Mutating a helical minibinder against the toxin RelE

The surface covered by the binder runs from a helical patch of the target, lined with nonpolar and histidine side chains, to a region of loops rich in both positive and negative charges. The target is the addiction module toxin RelE from Candidatus Saccharibacteria, and the binder is a 94-residue miniprotein. All structures and effects described here come from a predictive model rather than from measurement, and real binding may differ.

Target sequence: MNYSRVPEFEKDVKALKKRVRSLEGDLERAKHLIEALYGHPDAGQAEFKKLFLAGKKATVLTKTGAVEVVKMRLDTDTDSYRGKLRLVFAVAVDKAEVSFIELYSKNDKPREDQRRLRRYDA

Starting design: HLTRKERIEKIKFLVYVIYFYLADKLQDVLEFIDKKLKKVRKKAKKKGEDDEDSEYGEEIKFYERIKRRVKAIKKALQEAFDKIIAILDELLAQ

The binder's first helix lays Phe13, Tyr16, Val17 and Phe20 against the target's helical patch, then presents acidic residues to the target's Lys57, Arg73 and Arg82. Its second helix reaches the target's Arg29, His32 and the acidic loop spanning Asp75 to Asp79. Each step mutates the current lead, the best design so far, and is judged against it.

The first step combines Tyr19→Ala, Asp24→Ala and Glu31→Asp, and the variant's predicted binding is weaker than that of the starting design. Tyr19 only grazed the target, but Ala24 gives up a salt bridge to the target's Lys57. The shorter Asp31 pairs with the target's Arg82 instead of Arg73. Thinning this charge network probably costs more than a new contact between the binder's Tyr21 and the target's Phe48 returns.

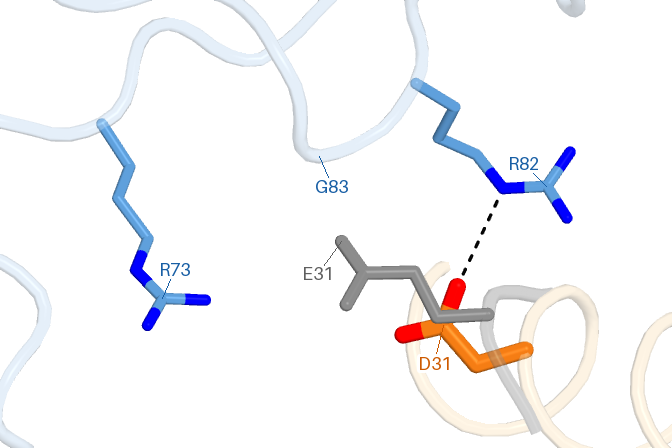
Glu31→Asp near the target's Arg73 and Arg82, with the old side chain in gray, the new one in orange and target residues in blue. These views use one predicted model apiece and draw its polar contacts as dashes; only those that persist from model to model count as bonds in the text.

According to the structural model, Phe13→Ile with Leu30→Phe greatly decreases binding. Phe13 lay against the target's Gly44 and Gln45, whereas isoleucine meets Ala36, His40 and Phe48 as the binder shifts. Phe30 retains leucine's contact with the target's Arg82. A branched side chain may be a poor substitute for a flat ring, although either mutation could drive the shift.

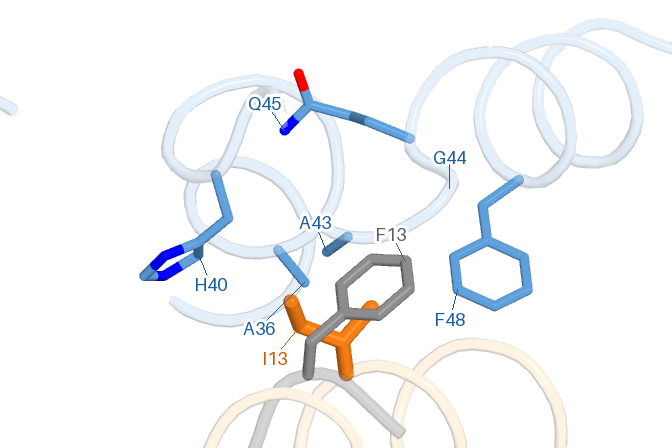
Phe13→Ile among the target's Ala36, His40, Gly44, Gln45 and Phe48.

With Tyr16→Gln, Lys75→Asn and Ile85→Met, predicted binding is improved, and this variant becomes the current lead. Tyrosine rested on the target's His32, Glu35 and Ala36; the slimmer glutamine stays against Ala36 and hydrogen-bonds to His32. Met85 reaches that same histidine, which isoleucine did not, while Asn75 merely brushes the target's Asp77. The binder's Glu9 and Lys12 also gain a backbone hydrogen bond to His40 and a salt bridge to Glu35, respectively. A closer fit along this target helix is plausible, though no single mutation can be credited.

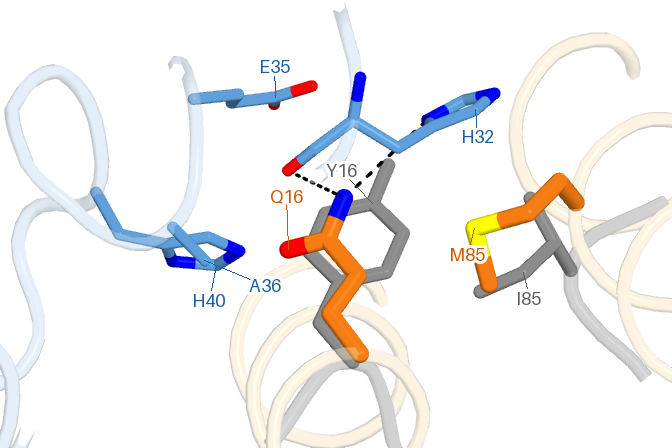
Tyr16→Gln and Ile85→Met beside the target's His32, Glu35 and Ala36.

For binding, the combination of Lys12→Glu, Gln27→Met and Gln78→Asp is predicted to be detrimental. Glu12 turns the salt bridge with the target's Glu35 into a meeting of like charges. Asp78 loses glutamine's hydrogen bonds to the target's Arg29 and Asp77, and sits close to the latter's negative charge. Met27 keeps contact with the target's Arg82 and adds Asp75, so repulsion is the likelier cause.

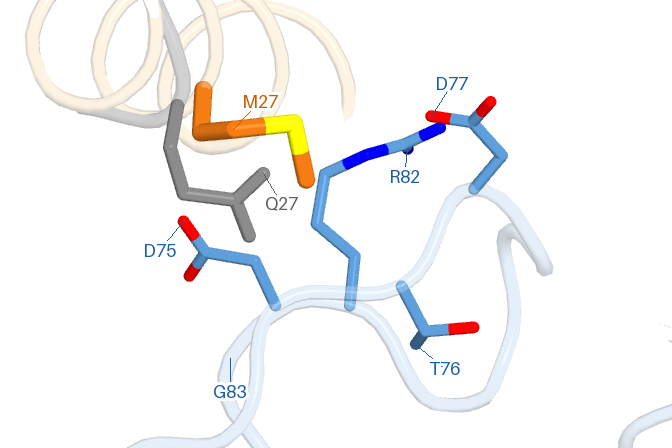
Gln27→Met beside the target's Asp75 and Arg82.

The next variant carries Phe13→Thr and Glu31→Asp, and its computed binding is far weaker than the current lead's. In the lead, Phe13 nestles among the target's Ala36, His40, Asp42, Gly44, Gln45 and Phe48, whereas the small, polar threonine scarcely reaches His40. Asp31 again forfeits the bridge to the target's Arg73. Vacating the ring's niche probably accounts for much of the loss.

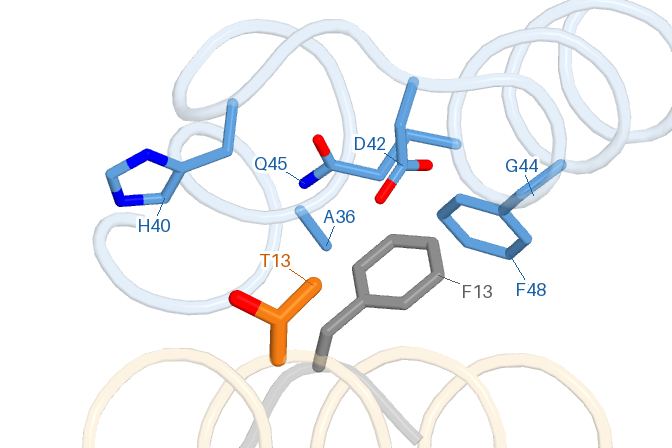
Phe13→Thr with the target's Ala36, His40, Gln45 and Phe48.

In the model, Lys10→Arg, Phe13→Ala and Phe81→Leu together sharply decrease binding. Arg10, like the lysine before it, is only marginally in contact. Ala13 touches just the target's His40, and Leu81 loses the ring's contacts with the target's Arg29 and His32. The binder moves, as might be expected when both helices lose an aromatic support.

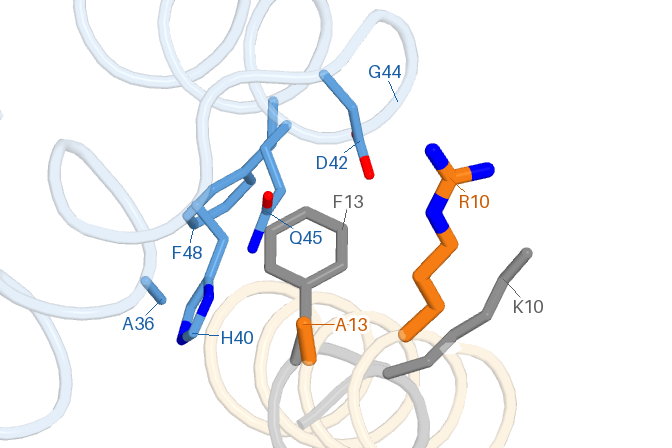
Phe13→Ala and Lys10→Arg near the target's His40, Asp42 and Gln45.

The Phe13→Ile, Asp34→Asn variant is heavily impaired in predicted binding. Isoleucine retains only the target's His40 from the ring's niche, and the neutral Asn34 gives up a salt bridge to the target's Arg82. Two poor results with different accompanying mutations suggest that hydrophobicity alone is insufficient at position 13.

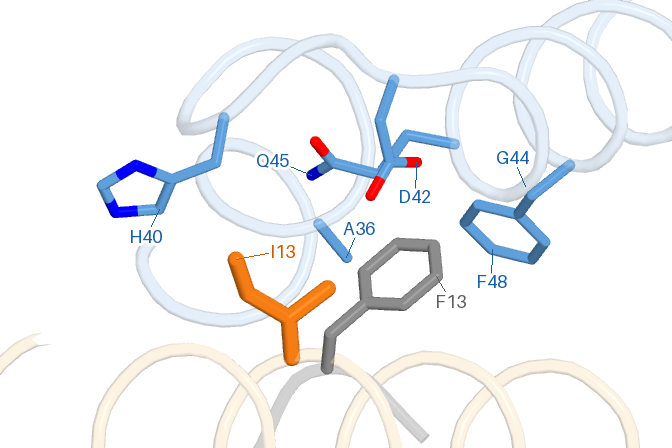
Phe13→Ile near the target's Ala36, His40 and Phe48.

Pairing Val17→Leu with Met85→Asn is expected to be strongly detrimental to binding. Leu17 meets the target's Phe48 as valine did, but the short, polar Asn85 no longer reaches the target's His32. Hydrogen bonds from the binder's Glu9, Gln16 and Gln78 also disappear. The bulkier leucine may disturb the seating of the helix, but the contacts cannot apportion the loss.

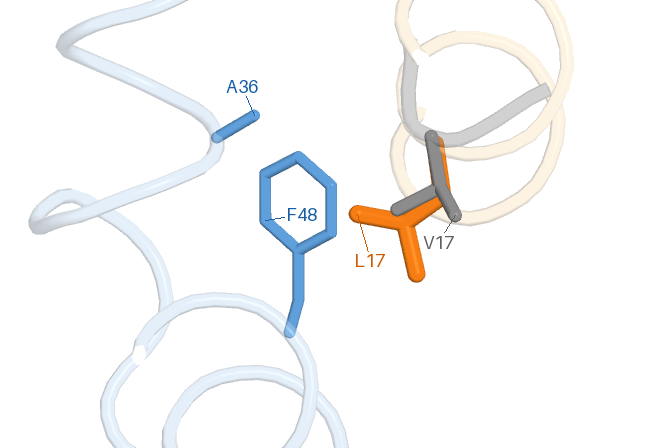
Val17→Leu beside the target's Ala36 and Phe48.

For the variant with Phe20→Met and Glu31→Arg, modelled binding is weaker than that of the current lead. Met20 keeps the target's Leu33 but loses His32. Arg31 replaces the salt bridge to the target's Arg73 with a positive charge close to both Arg73 and Lys57, which presumably repel it.

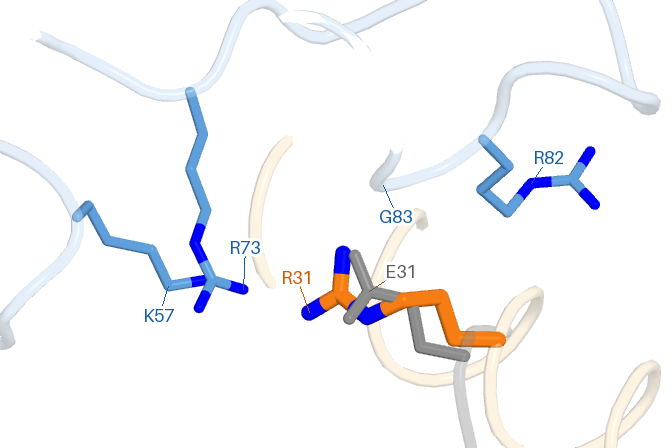
Glu31→Arg facing the target's Lys57, Arg73 and Arg82.

The model indicates that Phe13→Val with Phe20→Leu decreases binding severely. The complex cannot be placed reliably, so no new contacts can be described. Both mutations shrink aromatic side chains, one in the niche by the target's His40 and one over its His32 and Leu33, perhaps leaving too little to seat the first helix.

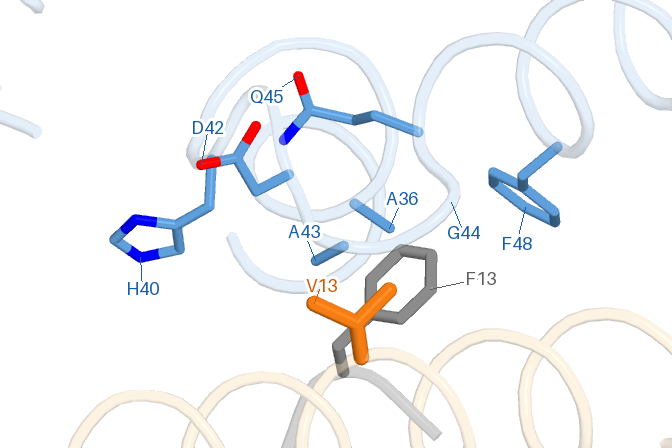
Phe13→Val at the site around the target's Ala36, His40 and Phe48.

Predicted binding is impaired by Glu9→Ile, Phe13→Leu and Met85→Thr. Ile9 touches the target's His40 without the former backbone hydrogen bond, and Thr85 still contacts the target's His32, although the binder's Gln16 loses its hydrogen bond there. Leu13 reaches the target's Ala36, Ala43 and Gln45. This partial filling of the niche may explain why the loss is smaller than in the isoleucine variants.

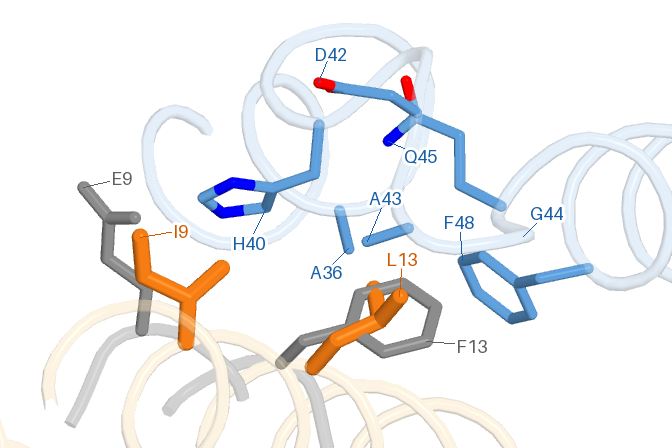
Phe13→Leu and Glu9→Ile near the target's Ala36, His40, Ala43 and Gln45.

For computed binding, Phe13→Met with Lys71→Arg is roughly neutral, and the current lead is retained. Methionine keeps only the target's His40 and Gln45. Arg71 preserves lysine's salt bridge to the target's Asp79 and adds both a salt bridge and a backbone hydrogen bond to Asp77. The flexible methionine may be tolerated, or a gain at position 71 may mask its cost.

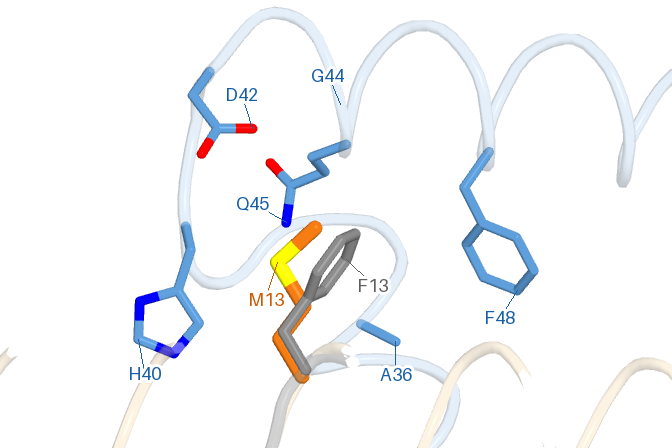
Phe13→Met with the target's His40, Gln45 and Phe48.

The variant bearing Phe62→Lys and Lys71→Arg has stronger predicted binding than the current lead and replaces it. Neither residue at position 62 makes lasting contact with the target. Arg71 again engages the target's Asp77 as well as Asp79, its broad guanidinium group offering more hydrogen-bond donors than lysine's amine. This is the visible explanation, although an indirect contribution from Lys62 cannot be excluded.

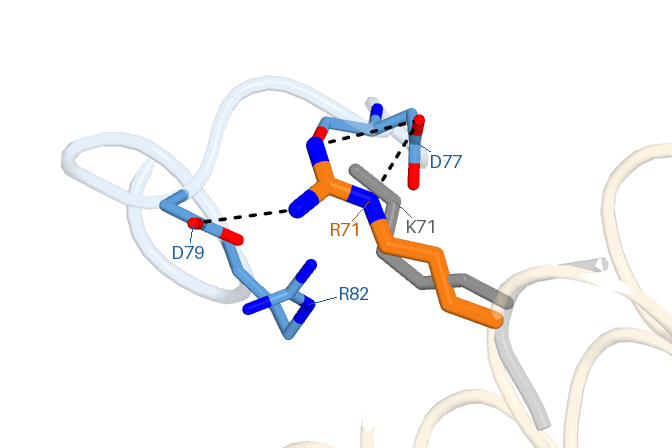
Lys71→Arg beside the target's Asp77, Asp79 and Arg82.

According to the model, Lys38→Asp with Gln78→Ile decreases binding. Position 38 stays clear of the target with either side chain. Ile78 still leans on the target's Arg29 but cannot form glutamine's hydrogen bond. That bond was also lost with aspartate, suggesting that a neutral polar side chain suits this position.

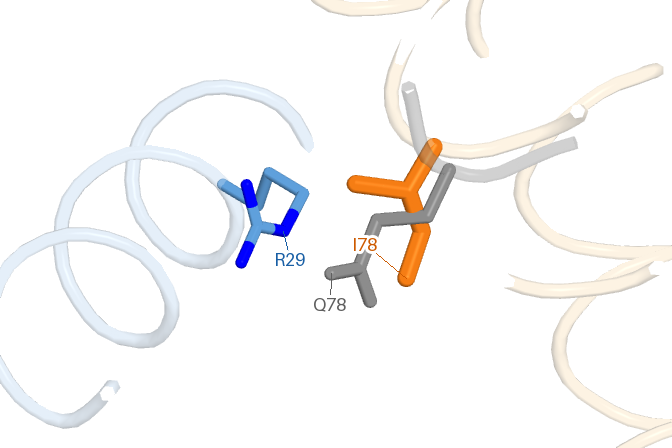
Gln78→Ile beside the target's Arg29.

In terms of predicted binding, the Lys10→Met, Glu31→Asp variant is impaired. Met10 abandons the salt bridge that lysine makes with the target's Asp42 in this lead, and Asp31 once more pairs with the target's Arg82 rather than Arg73. The binder's Arg71 also releases the target's Asp77. Weakened charge pairing at both ends of the interface is the probable cause.

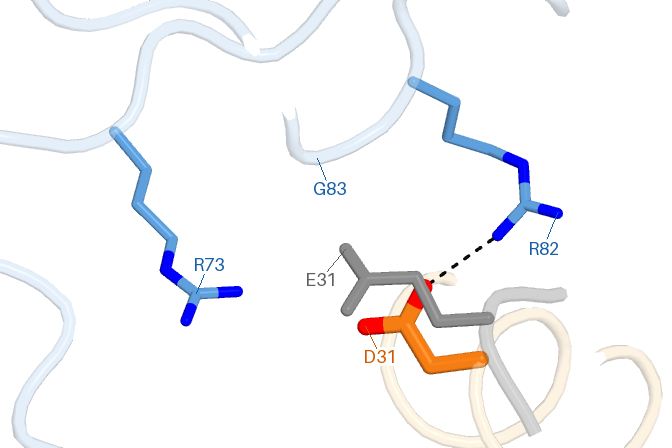
Glu31→Asp near the target's Arg73 and Arg82.

Phe13→Thr together with Met85→His is predicted to be highly detrimental to binding. His85 maintains contact with the target's His32, but Thr13 loses the ring's contacts with the target's Ala36, His40, Gly44 and Gln45. The binder's Lys12 and Gln16 lose polar interactions too, consistent with the ring steadying this stretch of helix.

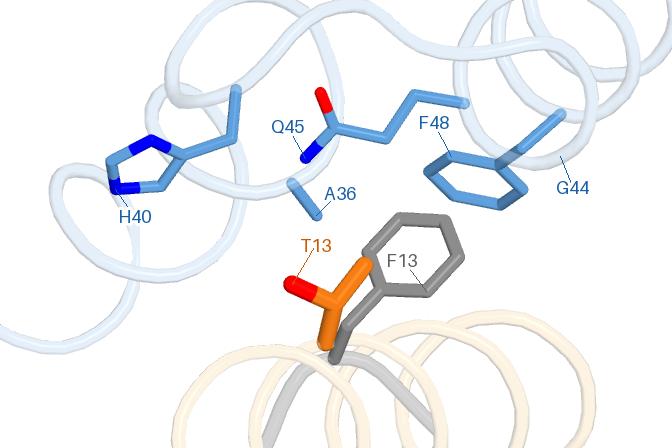
Phe13→Thr with the target's Ala36, His40, Gly44 and Gln45.

With Phe13→Tyr, Arg71→Glu and Asn75→His, computed binding is weaker than that of the current lead. Tyrosine stays against the target's Ala36 and Gln45 and hydrogen-bonds to the backbone of Gly44 and Gln45, while His75 gains a hydrogen bond to the target's Asp77. Glu71 pairs with the target's Arg82, but surrenders arginine's hold on Asp77 and confronts Asp79 with a like charge. The reversal may outweigh the new bonds, leaving tyrosine's own effect unresolved.

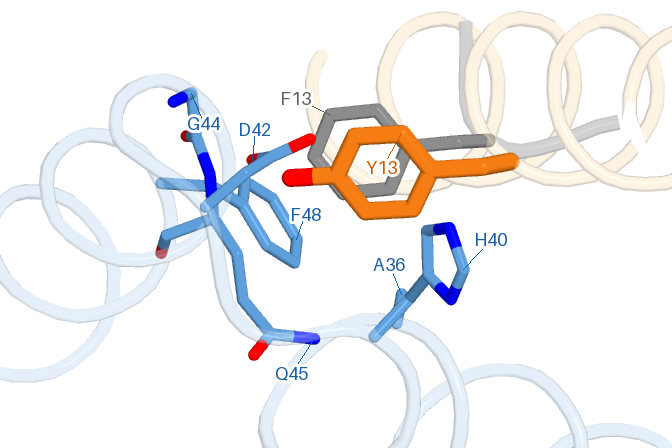
Phe13→Tyr among the target's Ala36, Gly44 and Gln45.

The best design overall carries Tyr16→Gln, Phe62→Lys, Lys71→Arg, Lys75→Asn and Ile85→Met. Its interface is modelled with confidence, and its predicted binding is far stronger than that of the starting design.

Final design: HLTRKERIEKIKFLVQVIYFYLADKLQDVLEFIDKKLKKVRKKAKKKGEDDEDSEYGEEIKKYERIKRRVRAIKNALQEAFDKIMAILDELLAQ

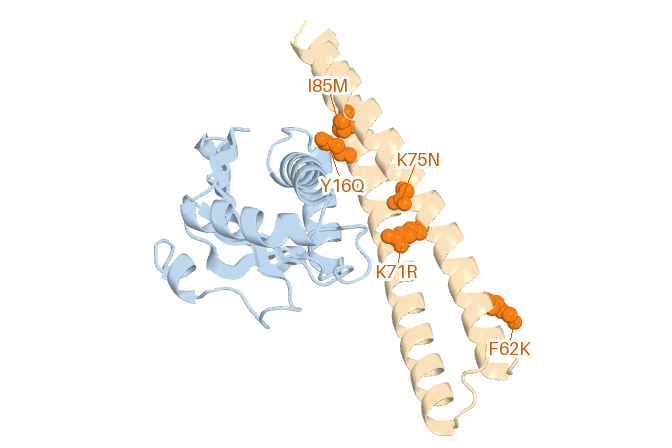
The final complex, with the target in pale blue, the binder in pale orange and side chains that differ from the start as orange spheres.

Because mutations always came in groups, the preferences at individual positions remain inferences. On the target's helical patch, the predictions favor phenylalanine at binder position 13, supported by Val17 and the rings of Phe20 and Phe81. Small or beta-branched residues at 13 consistently accompany large predicted losses, while methionine, leucine and tyrosine appear in variants that fare less badly. Around the target's His32 and Arg29, the favored binder residues are glutamines at 16 and 78 for hydrogen bonding, and a long, flexible methionine at 85.

Elsewhere the predictions favor complementary charges with sufficient reach. Binder lysines at 10 and 12 face the target's Asp42 and Glu35, and arginine at 71 spans its Asp77 and Asp79. Acidic binder residues at 24, 28, 31 and 34 meet the target's Lys57, Arg73 and Arg82, with glutamate preferred to aspartate at 31. The changes to avoid are shrinking the aromatic contacts, removing these salt bridges, and reversing the charge at 12, 31 or 71.